# Designing an antibody Fv against a HicA family toxin

The target is a bacterial type II toxin-antitoxin system HicA family toxin.

Target sequence: MGRLGNVSGKRAVNAFKKLGYQIARQTGSHIILRHQNRPTLTIPNHKELAPGLLRAIISQAGLNVTDFIKNL

Starting Fv, numbered sequentially along each chain: VH: EVQLVESGGGVVQPGGSLRLSCAASGFTFSRYYMHWVRQAPGKGLEWVSVINDGGGFTYYADSVKGRFSISRDDSKNSLYLQMNSLRTEDTALYYCAKMDDLDIPSELSLAYYMDVWGQGTTVTVSS VL: QSVLTQPPSASGTPGQRVTISCSGSSSLIGVFGINWYQQLPGTAPKLLIYSSSYRASGVPDRFSGSKSGTSASLAISGLQSEDEADYYCAALLPGYRWVFGGGTKLTVL

In silico complex, binder last:
């Protein structure tokens, strides 16, 4: 599983909120996070995110995995 | 009616500058990412730049990076493109476009698209 | 380099079905799907298809989109003279950067 295993959509959202994101809206399938200075993130509302997908979202935000994990 | 109207195009010499404007109406401008897309005479569409709804995230095509600056003024419902150090290859019709998104219930994804385009403003860079 | 490849031209006669292809890497085509834009002579592009297969509001049923592997397709059935236009496929990359195909000029004979 590596460093990003067993991370739910809700846990990922909470970590991104600690990193300055805000929930813009929530749908049945996605949670949309916005930031004044970072690109918008689309987080699947899943009980577990694929680690590769989560890594791509972290990279899209311009964040590193280590800082993300510290905020889980 | 949702509408985008570009202005500020013109004829300029290489090395010169122009500032394009895009006036938005009929939607809540501050909620949307905005794009500039250009089309050289007889050529295809080329993406130029994006700005997010907060105004603090921008990104540029490699061909214009360092020379062009996108900005927005949400109080005026306006998008801007400051073009500096213009080159002959920057000659084109410049469109602004609004990007929207939609949840696709049958898929685990979000669709993005440019749903509204202006009619464009022409920039000609020639000696 | 992220590239979407379209044939430079296509043609058909009224009533025929015409297909325009769009090829790219699986990461381009498979992540956010492909949008299709129509550009009538002298006009701004108009969204036809988003997410590879969904028609935009007001677009006639004779326009349809699909994807398979590293390819996406726009099909126009019941071809009409007003369908003569340039057609562009587009994909969204990380950083909210759009990539356009080179465009296909459709001629109705």
């Amino acid at each position: 599983m590596g460093r990003l295993g067993n991370v739910s959509g809700k846990r990922a959202v909470n970590a991104f909120k600690k990193l300055g994101y805000q929930i813009a809206r929530q749908t049945g399938s996605h949670i949309i996070l916005r930031h004044q200075n970072r690109p918008t993130l689309t987080i699947p509302n899943h009980k577990e995110l694929a680690p590769g997908l989560l890594r791509a979202i972290i990279s899209q935000a311009g964040l590193n995995v280590t800082d993300f994990i510290k905020n889980l | 009616e949702v509408q985008l109207v570009e202005s500020g195009g013109g004829v300029v010499q290489p090395g010169g500058s122009l500032r394009l404007s895009c006036a938005a109406s009929g939607f809540t401008f501050s909620r949307y990412y905005m794009h500039w897309v250009r089309q050289a005479p007889g050529k295809g569409l080329e993406w130029v730049s994006v700005i997010n709804d907060g105004g603090g995230f921008t990104y540029y095509a490699d061909s214009v990076k360092g020379r062009f600056s996108i900005s927005r003024d949400d109080s005026k419902n306006s998008l801007y493109l400051q073009m500096n150090s213009l080159r002959t290859e920057d000659t084109a019709l410049y469109y602004c476009a609004k990007m929207d998104d939609l949840d696709i219930p049958s898929e685990l994804s979000l669709a993005y698209y440019m749903d509204v385009w202006g009619q464009g403003t022409t920039v000609t860079v020639s000696s | 380099q992220s590239v979407l490849t379209q044939p430079p031209s296509a043609s058909g006669t009224p009533g025929q079905r015409v297909t325009i292809s769009c090829s790219g890497s699986s990461s381009l085509i498979g992540v956010f799907g492909i949008n299709w834009y129509q550009q009538l002579p002298g006009t701004a592009p108009k969204l036809l298809i988003y997410s590879s297969s969904y028609r935009a509001s007001g677009v006639p049923d004779r326009f349809s989109g699909s994807k398979s592997g590293t390819s996406a397709s726009l099909a126009i059935s019941g071809l009409q003279s007003e369908d003569e236009a340039d057609y562009y496929c587009a994909a969204l990359l990380p950083g909210y950067r759009w990539v356009f195909g080179g465009g296909t000029k459709l001629t109705v004979l």

The structures and binding effects described here may be plausible, but all are computed and none is measured.

## Round 1

Does phenylalanine in place of VH Tyr33 leave predicted binding intact?

No, it impairs it severely. Tyr33 packs on target Thr40 and hydrogen-bonds to both its side chain and its backbone, whereas the variant cannot be placed reliably. Phenylalanine lacks only the hydroxyl, so that group is probably an anchor.

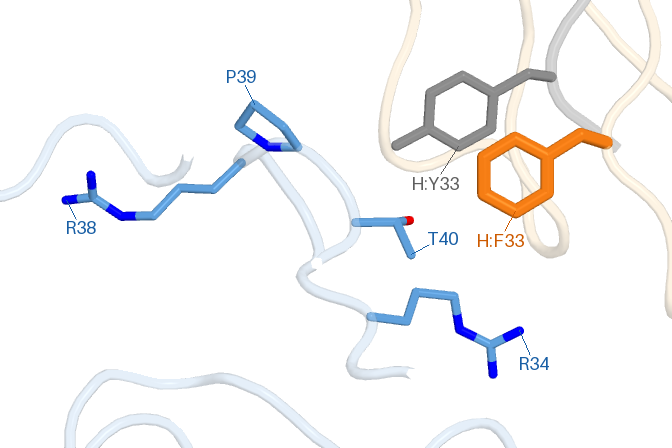
Phenylalanine (orange, new) replaces VH Tyr33 (gray, old) near target Arg34, Arg38, Pro39 and Thr40 (blue). Each close-up shows one of several predicted models, with close polar atoms joined by dashes; the discussion ignores those that don't recur across predictions.

## Round 2

Would you expect tryptophan in place of VH Phe57, with serine in place of VL Tyr96, to loosen the binder's hold?

Yes, the predicted hold loosens sharply. Phe57 rests on target Arg38 and Pro39, while Tyr96 covers Pro39 and Thr40 and hydrogen-bonds to the Thr40 backbone. The variant has no trustworthy pose, and either edit could be responsible.

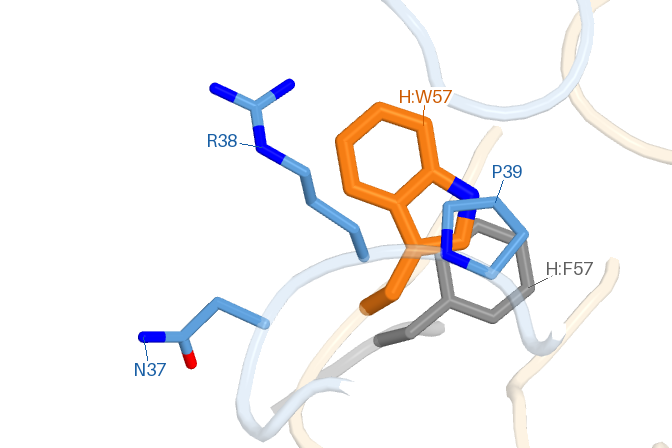
Tryptophan at VH 57, with target Asn37, Arg38 and Pro39.

## Round 3

What's the likely effect of tyrosine in place of VH Asp101?

Likely a gain in binding, and this becomes the incumbent. Asp101 forms salt bridges with target Arg25 and Arg34; tyrosine instead lies against His30, Ile32 and Thr42. An uncharged residue may suit this partly nonpolar patch.

The pose also shifts, which could contribute. VH Arg31 meets target Arg25, VH Asn52 trades hydrogen bonds to the target's His35 and Gln36 backbone for one to Thr40, and VH Tyr33 loses its bond to the Thr40 side chain.

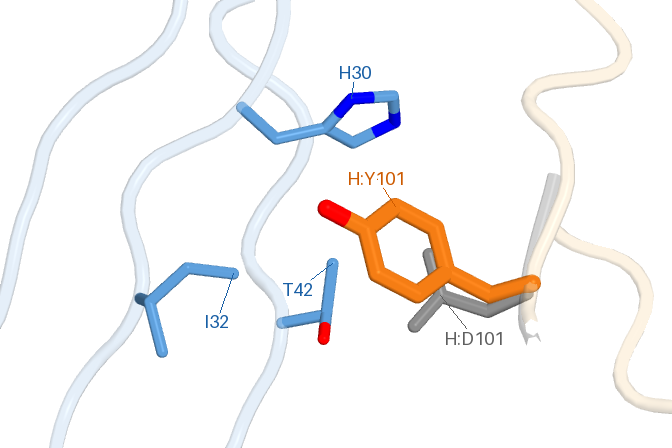
Tyrosine at VH 101, with target His30, Ile32 and Thr42 and the old binder laid onto the new pose.

## Round 4

Do glutamine in place of VL Pro94 and histidine in place of VL Tyr96 improve predicted binding, or are they a liability?

They are a serious liability. Pro94 only grazes target Ser59 and Gln60, while Tyr96 packs on Pro39 and Gln60 and hydrogen-bonds to Gln60 and the Thr40 backbone. No dependable pose emerges. Losing proline's rigidity or the larger ring could each matter.

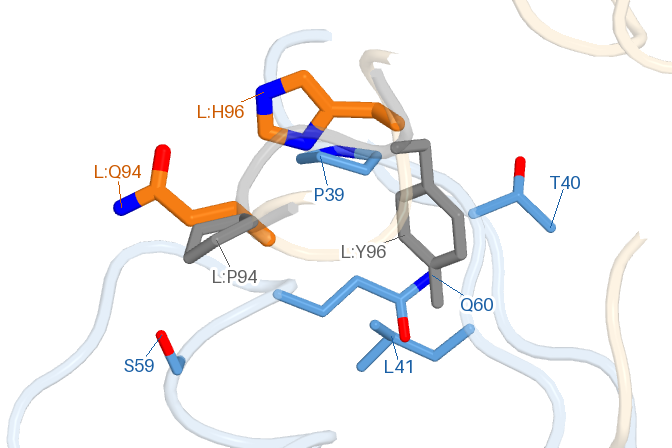
Glutamine at VL 94 and histidine at VL 96, with target Pro39, Thr40, Leu41, Ser59 and Gln60.

## Round 5

With lysine in place of VL Val31, is predicted binding stronger or weaker?

Much weaker. Val31 sits against Leu53 on a target helix, and the lysine variant finds no convincing placement. A long, charged side chain is probably a poor partner for leucine.

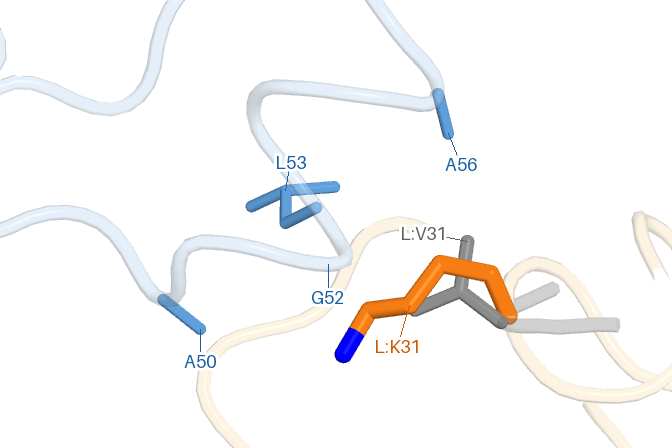
Lysine at VL 31, with target Ala50, Gly52, Leu53 and Ala56.

## Round 6

Is predicted binding lost with leucine in place of VL Gly95?

No, it rises substantially, and the edit joins the incumbent. Glycine offers just a backbone hydrogen bond to target Gln60. Leucine keeps it and adds packing on Pro39, while VL Phe32 settles against Gln60. Covering more of proline's nonpolar ring plausibly helps.

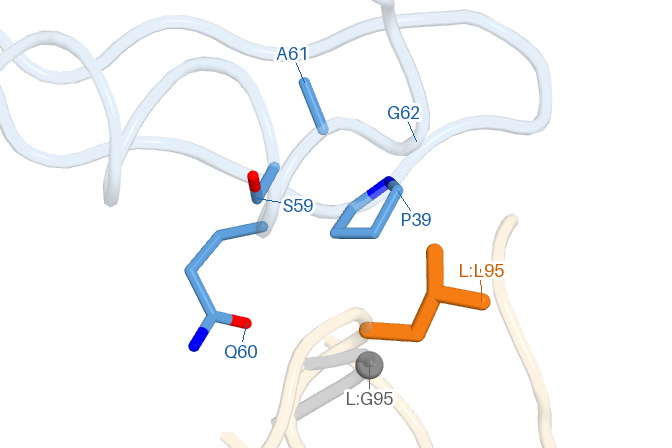
Leucine at VL 95, with target Pro39 and Ser59 through Gly62.

## Round 7

Does alanine in place of VH Asp53 leave predicted binding intact?

No, it does heavy damage. Asp53 forms a salt bridge with target Arg34 and both packs on and hydrogen-bonds to Thr40; alanine merely brushes Thr40. VH Asp103 and Leu110 also lose contacts with target His46 and Leu53, respectively. The carboxylate appears to secure this region.

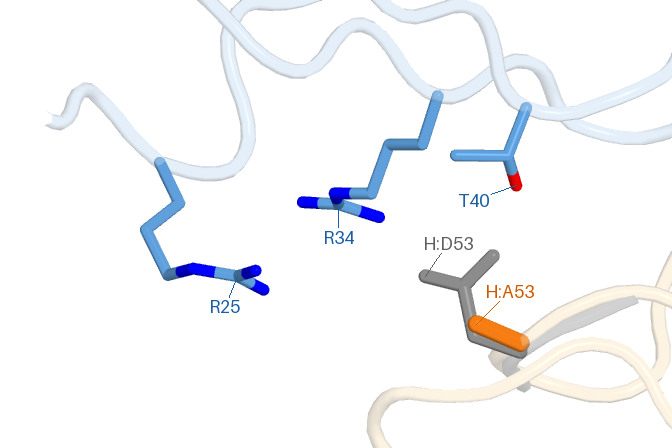
Alanine at VH 53, with target Arg25, Arg34 and Thr40.

## Round 8

Would you expect asparagine in place of VH Phe57 to loosen the hold?

Yes, it loosens greatly in the prediction. Phe57 lies across target Asn37, Arg38 and Pro39. Asparagine still touches the latter two and hydrogen-bonds to the Asn37 backbone. VH Tyr59 reaches target Pro39, while VL Phe32 leaves Gln60. A small amide apparently cannot replace a broad aromatic face.

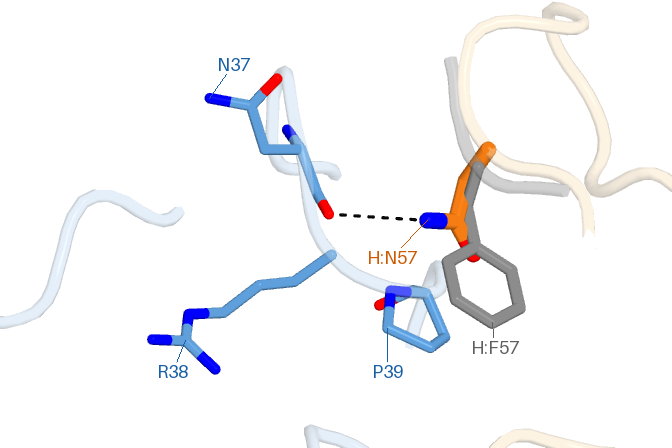
Asparagine at VH 57, with target Asn37, Arg38 and Pro39.

## Round 9

What's the likely effect of glutamate in place of VH Asp53 and lysine in place of VH Tyr101?

Likely a loss in binding. Glutamate pairs with target Arg25, giving up aspartate's contacts with Arg34 and Thr40. Lysine keeps only Thr42 of tyrosine's packing partners and brings positive charge near Arg25. Both changes look unhelpful, but their effects cannot be separated.

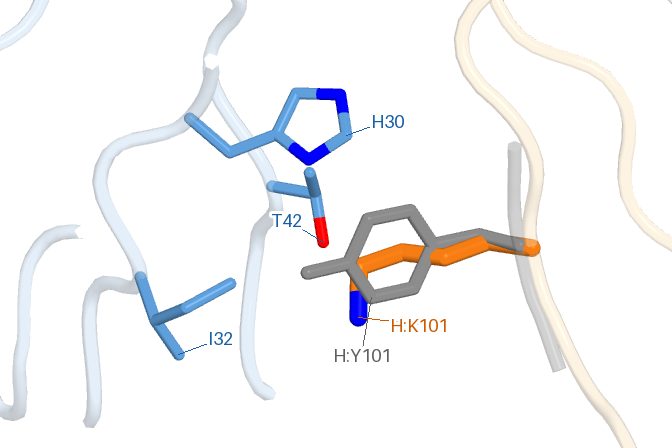
Lysine at VH 101, with target His30, Ile32 and Thr42.

## Round 10

Does asparagine in place of VH Arg31 improve predicted binding, or is it a liability?

Neither; it's about neutral, and the incumbent stays. Arg31 packs on target Arg25 despite their like charges. Asparagine retains the packing and hydrogen-bonds to Arg25 through its own backbone, and VH Asp53 gains a salt bridge there. The contacts look better, so they do not explain the result.

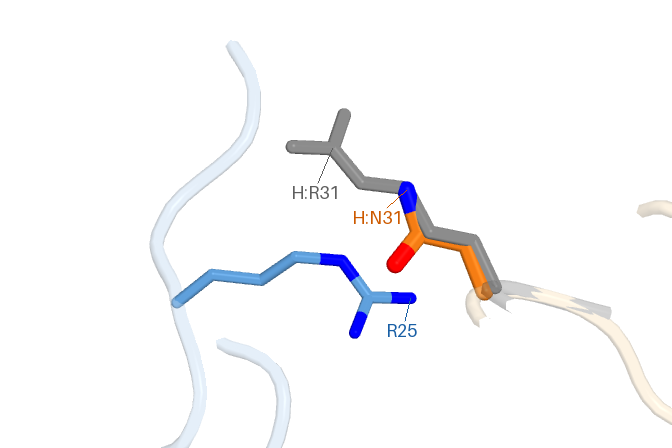
Asparagine at VH 31, with target Arg25.

## Round 11

With leucine in place of VH Phe57, is predicted binding stronger or weaker?

Far weaker. Phenylalanine spans target Asn37, Arg38 and Pro39, but leucine yields no reliable pose. Hydrophobicity alone seems insufficient: a flat ring probably lies better against arginine and proline.

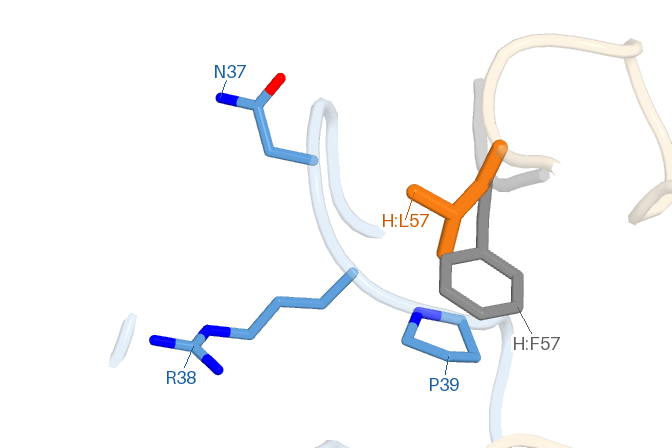
Leucine at VH 57, with target Asn37, Arg38 and Pro39.

## Round 12

Is predicted binding lost with tyrosine in place of VH Asp103 and phenylalanine in place of VL Tyr96?

No, it improves, and both edits enter the incumbent. VH 103 exchanges a hydrogen bond to target His46 for packing on Ser29 and Pro44. Phe96 loses the bond to the target's Thr40 backbone but keeps the Pro39 and Gln60 contacts, so this hydroxyl seems dispensable. VH Leu110 and VL Phe32 leave target Pro44 and Leu53, respectively. Neither edit can be credited alone.

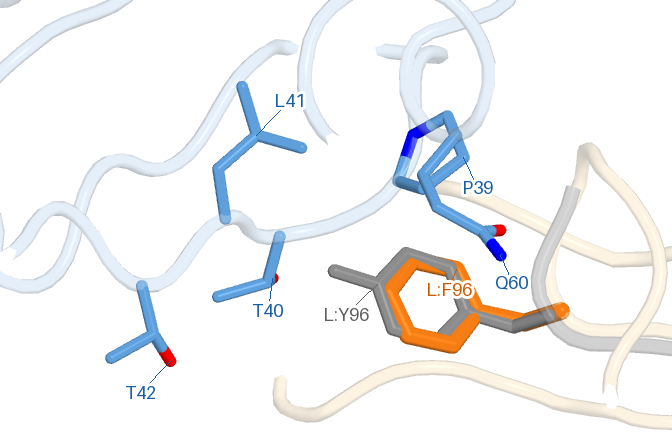
Phenylalanine at VL 96, with target Pro39 through Thr42 and Gln60.

## Round 13

Do isoleucine in place of VH Phe57 and tyrosine in place of VL Leu95 leave predicted binding intact?

No, they impair it. Isoleucine keeps target Arg38 and picks up Asn37 but loses Pro39. Tyrosine preserves leucine's contacts and adds target Gly62, and VH Tyr103 reaches His46. Earlier rounds cast suspicion on losing the ring at VH 57, though this pair cannot prove it.

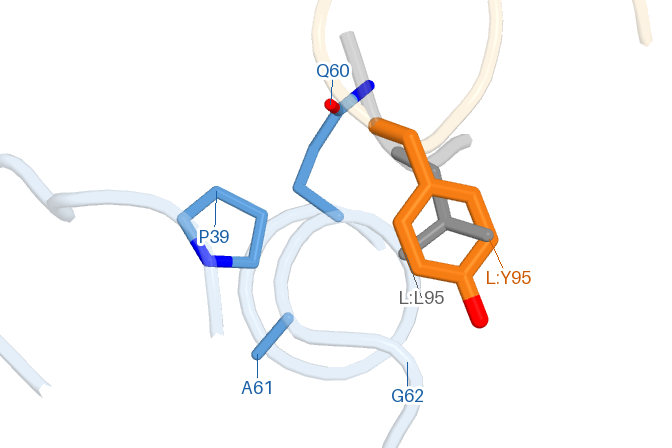
Tyrosine at VL 95, with target Pro39, Gln60, Ala61 and Gly62.

## Round 14

Would you expect tryptophans in place of VH Phe57 and VL Phe32 to loosen the hold?

No, the predicted hold is about unchanged, and the incumbent remains. Trp57 adds target Asn37 to Arg38 and Pro39, and Trp32 adds Leu53 to Ala56 and Gln60. VH Tyr103 and Leu110 gain target His46 and Pro44, respectively, while VL Leu95 loses Pro39. Larger rings seem tolerated, which points tentatively to the serine as the problem in round 2.

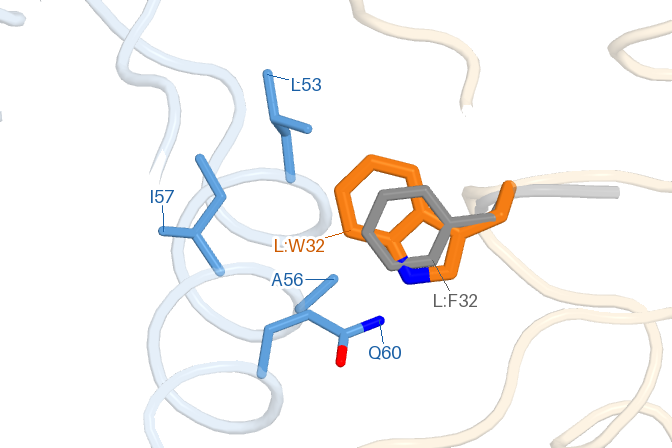
Tryptophan at VL 32, with target Leu53, Ala56, Ile57 and Gln60.

## Round 15

What's the likely effect of phenylalanine in place of VH Asp53 and aspartate in place of VH Gly56?

Likely a large loss in binding. Phenylalanine packs on target Ile32 and Thr40 but forfeits the Arg34 salt bridge and Thr40 hydrogen bond. Glycine only skims target Gln36 and Asn37; aspartate packs on Gln36 and takes over the Arg34 bridge. The relocated charge may be no substitute, or glycine's flexibility may be missed.

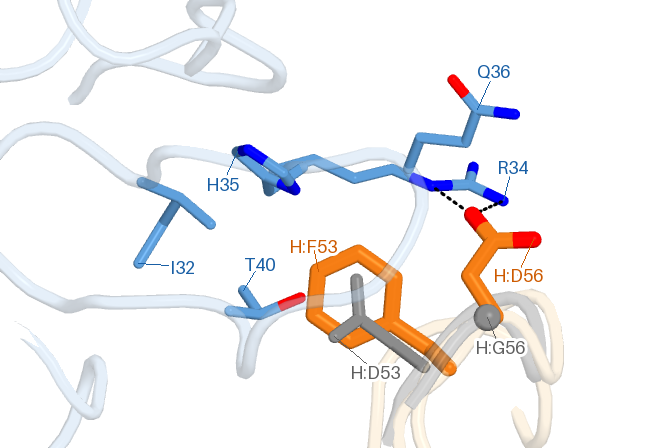
Phenylalanine at VH 53 and aspartate at VH 56, with target Ile32, Arg34, His35, Gln36 and Thr40.

## Round 16

Does proline in place of VH Tyr101 improve predicted binding, or is it a liability?

Neither; it's roughly neutral, so tyrosine stays. Tyr101 hydrogen-bonds to target His30 and packs on His30, Ile32 and Thr42, whereas proline scarcely reaches Thr42. New contacts from VH Tyr103 to target His46 and VH Leu110 to Pro44 may compensate. Round 3's gain may therefore owe more to removing aspartate than to adding a ring.

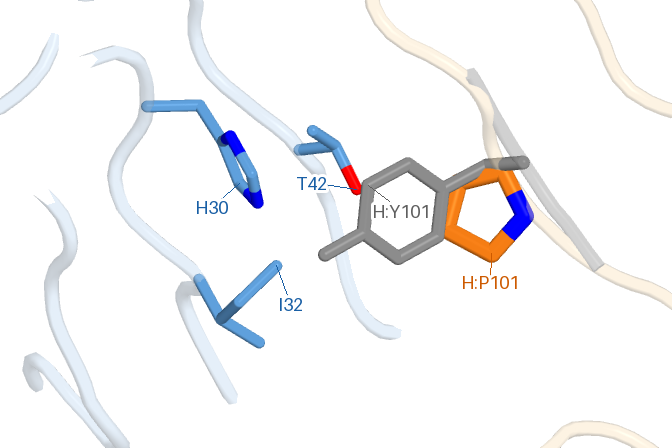
Proline at VH 101, with target His30, Ile32 and Thr42.

## Round 17

With glutamine in place of VH Asn52, is predicted binding stronger or weaker?

Weaker. Asn52 hydrogen-bonds to target Thr40, while the longer glutamine bonds to the His35 backbone instead. VL Val31 and Leu95 gain contacts with target Gly52 and Gly62, respectively, but these apparently do not offset leaving Thr40.

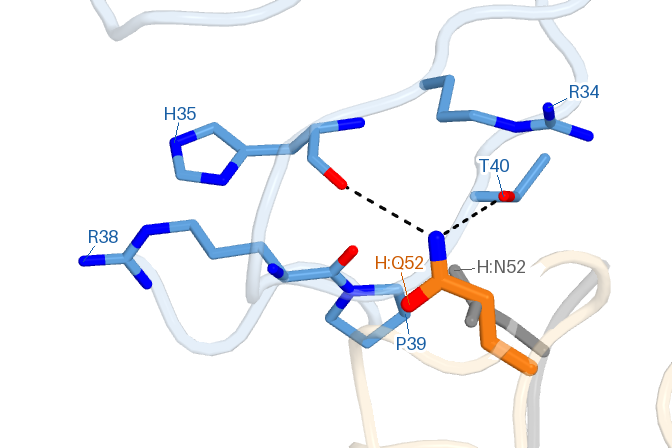
Glutamine at VH 52, with target Arg34, His35, Arg38, Pro39 and Thr40.

## What this target wants from a binder

The best design is the incumbent from round 12, carrying VH Tyr101 and Tyr103 and VL Leu95 and Phe96. Its interface is modelled with confidence, and its predicted binding is far better than the starting design's.

Final sequence: VH: EVQLVESGGGVVQPGGSLRLSCAASGFTFSRYYMHWVRQAPGKGLEWVSVINDGGGFTYYADSVKGRFSISRDDSKNSLYLQMNSLRTEDTALYYCAKMDYLYIPSELSLAYYMDVWGQGTTVTVSS VL: QSVLTQPPSASGTPGQRVTISCSGSSSLIGVFGINWYQQLPGTAPKLLIYSSSYRASGVPDRFSGSKSGTSASLAISGLQSEDEADYYCAALLPLFRWVFGGGTKLTVL

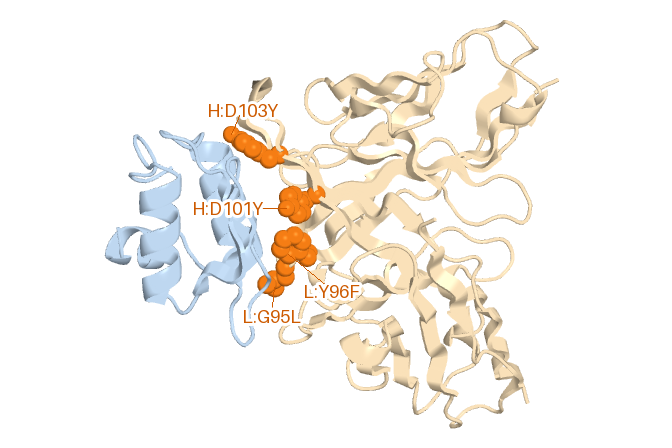
The final complex, with the target pale blue, the binder pale orange and side chains that differ from the start as orange spheres.

Around target Thr40 and Arg34, the predictions favor precise polar partners: the hydroxyl of VH Tyr33, the short amide of VH Asn52 and the carboxylate of VH Asp53. Over target Arg38 and Pro39 they favor an aromatic ring at VH 57, supported by leucine at VL 95 and a phenylalanine or tyrosine ring at VL 96. The latter two positions also hydrogen-bond to target Gln60 through their backbones.

Against the target helix bearing Leu53 and Ala56, the predictions favor nonpolar side chains at VL 31 and 32. VH 101 does well uncharged, as tyrosine or proline, and tyrosine at VH 103 is supported only as part of a pair. VH 31 accepts arginine or asparagine.

The predictions argue against lysine at VL 31, nonaromatic residues at VH 57 and disturbing the bonds around target Thr40 from VH 33, 52 and 53. Extra contacts alone do not ensure better predicted binding.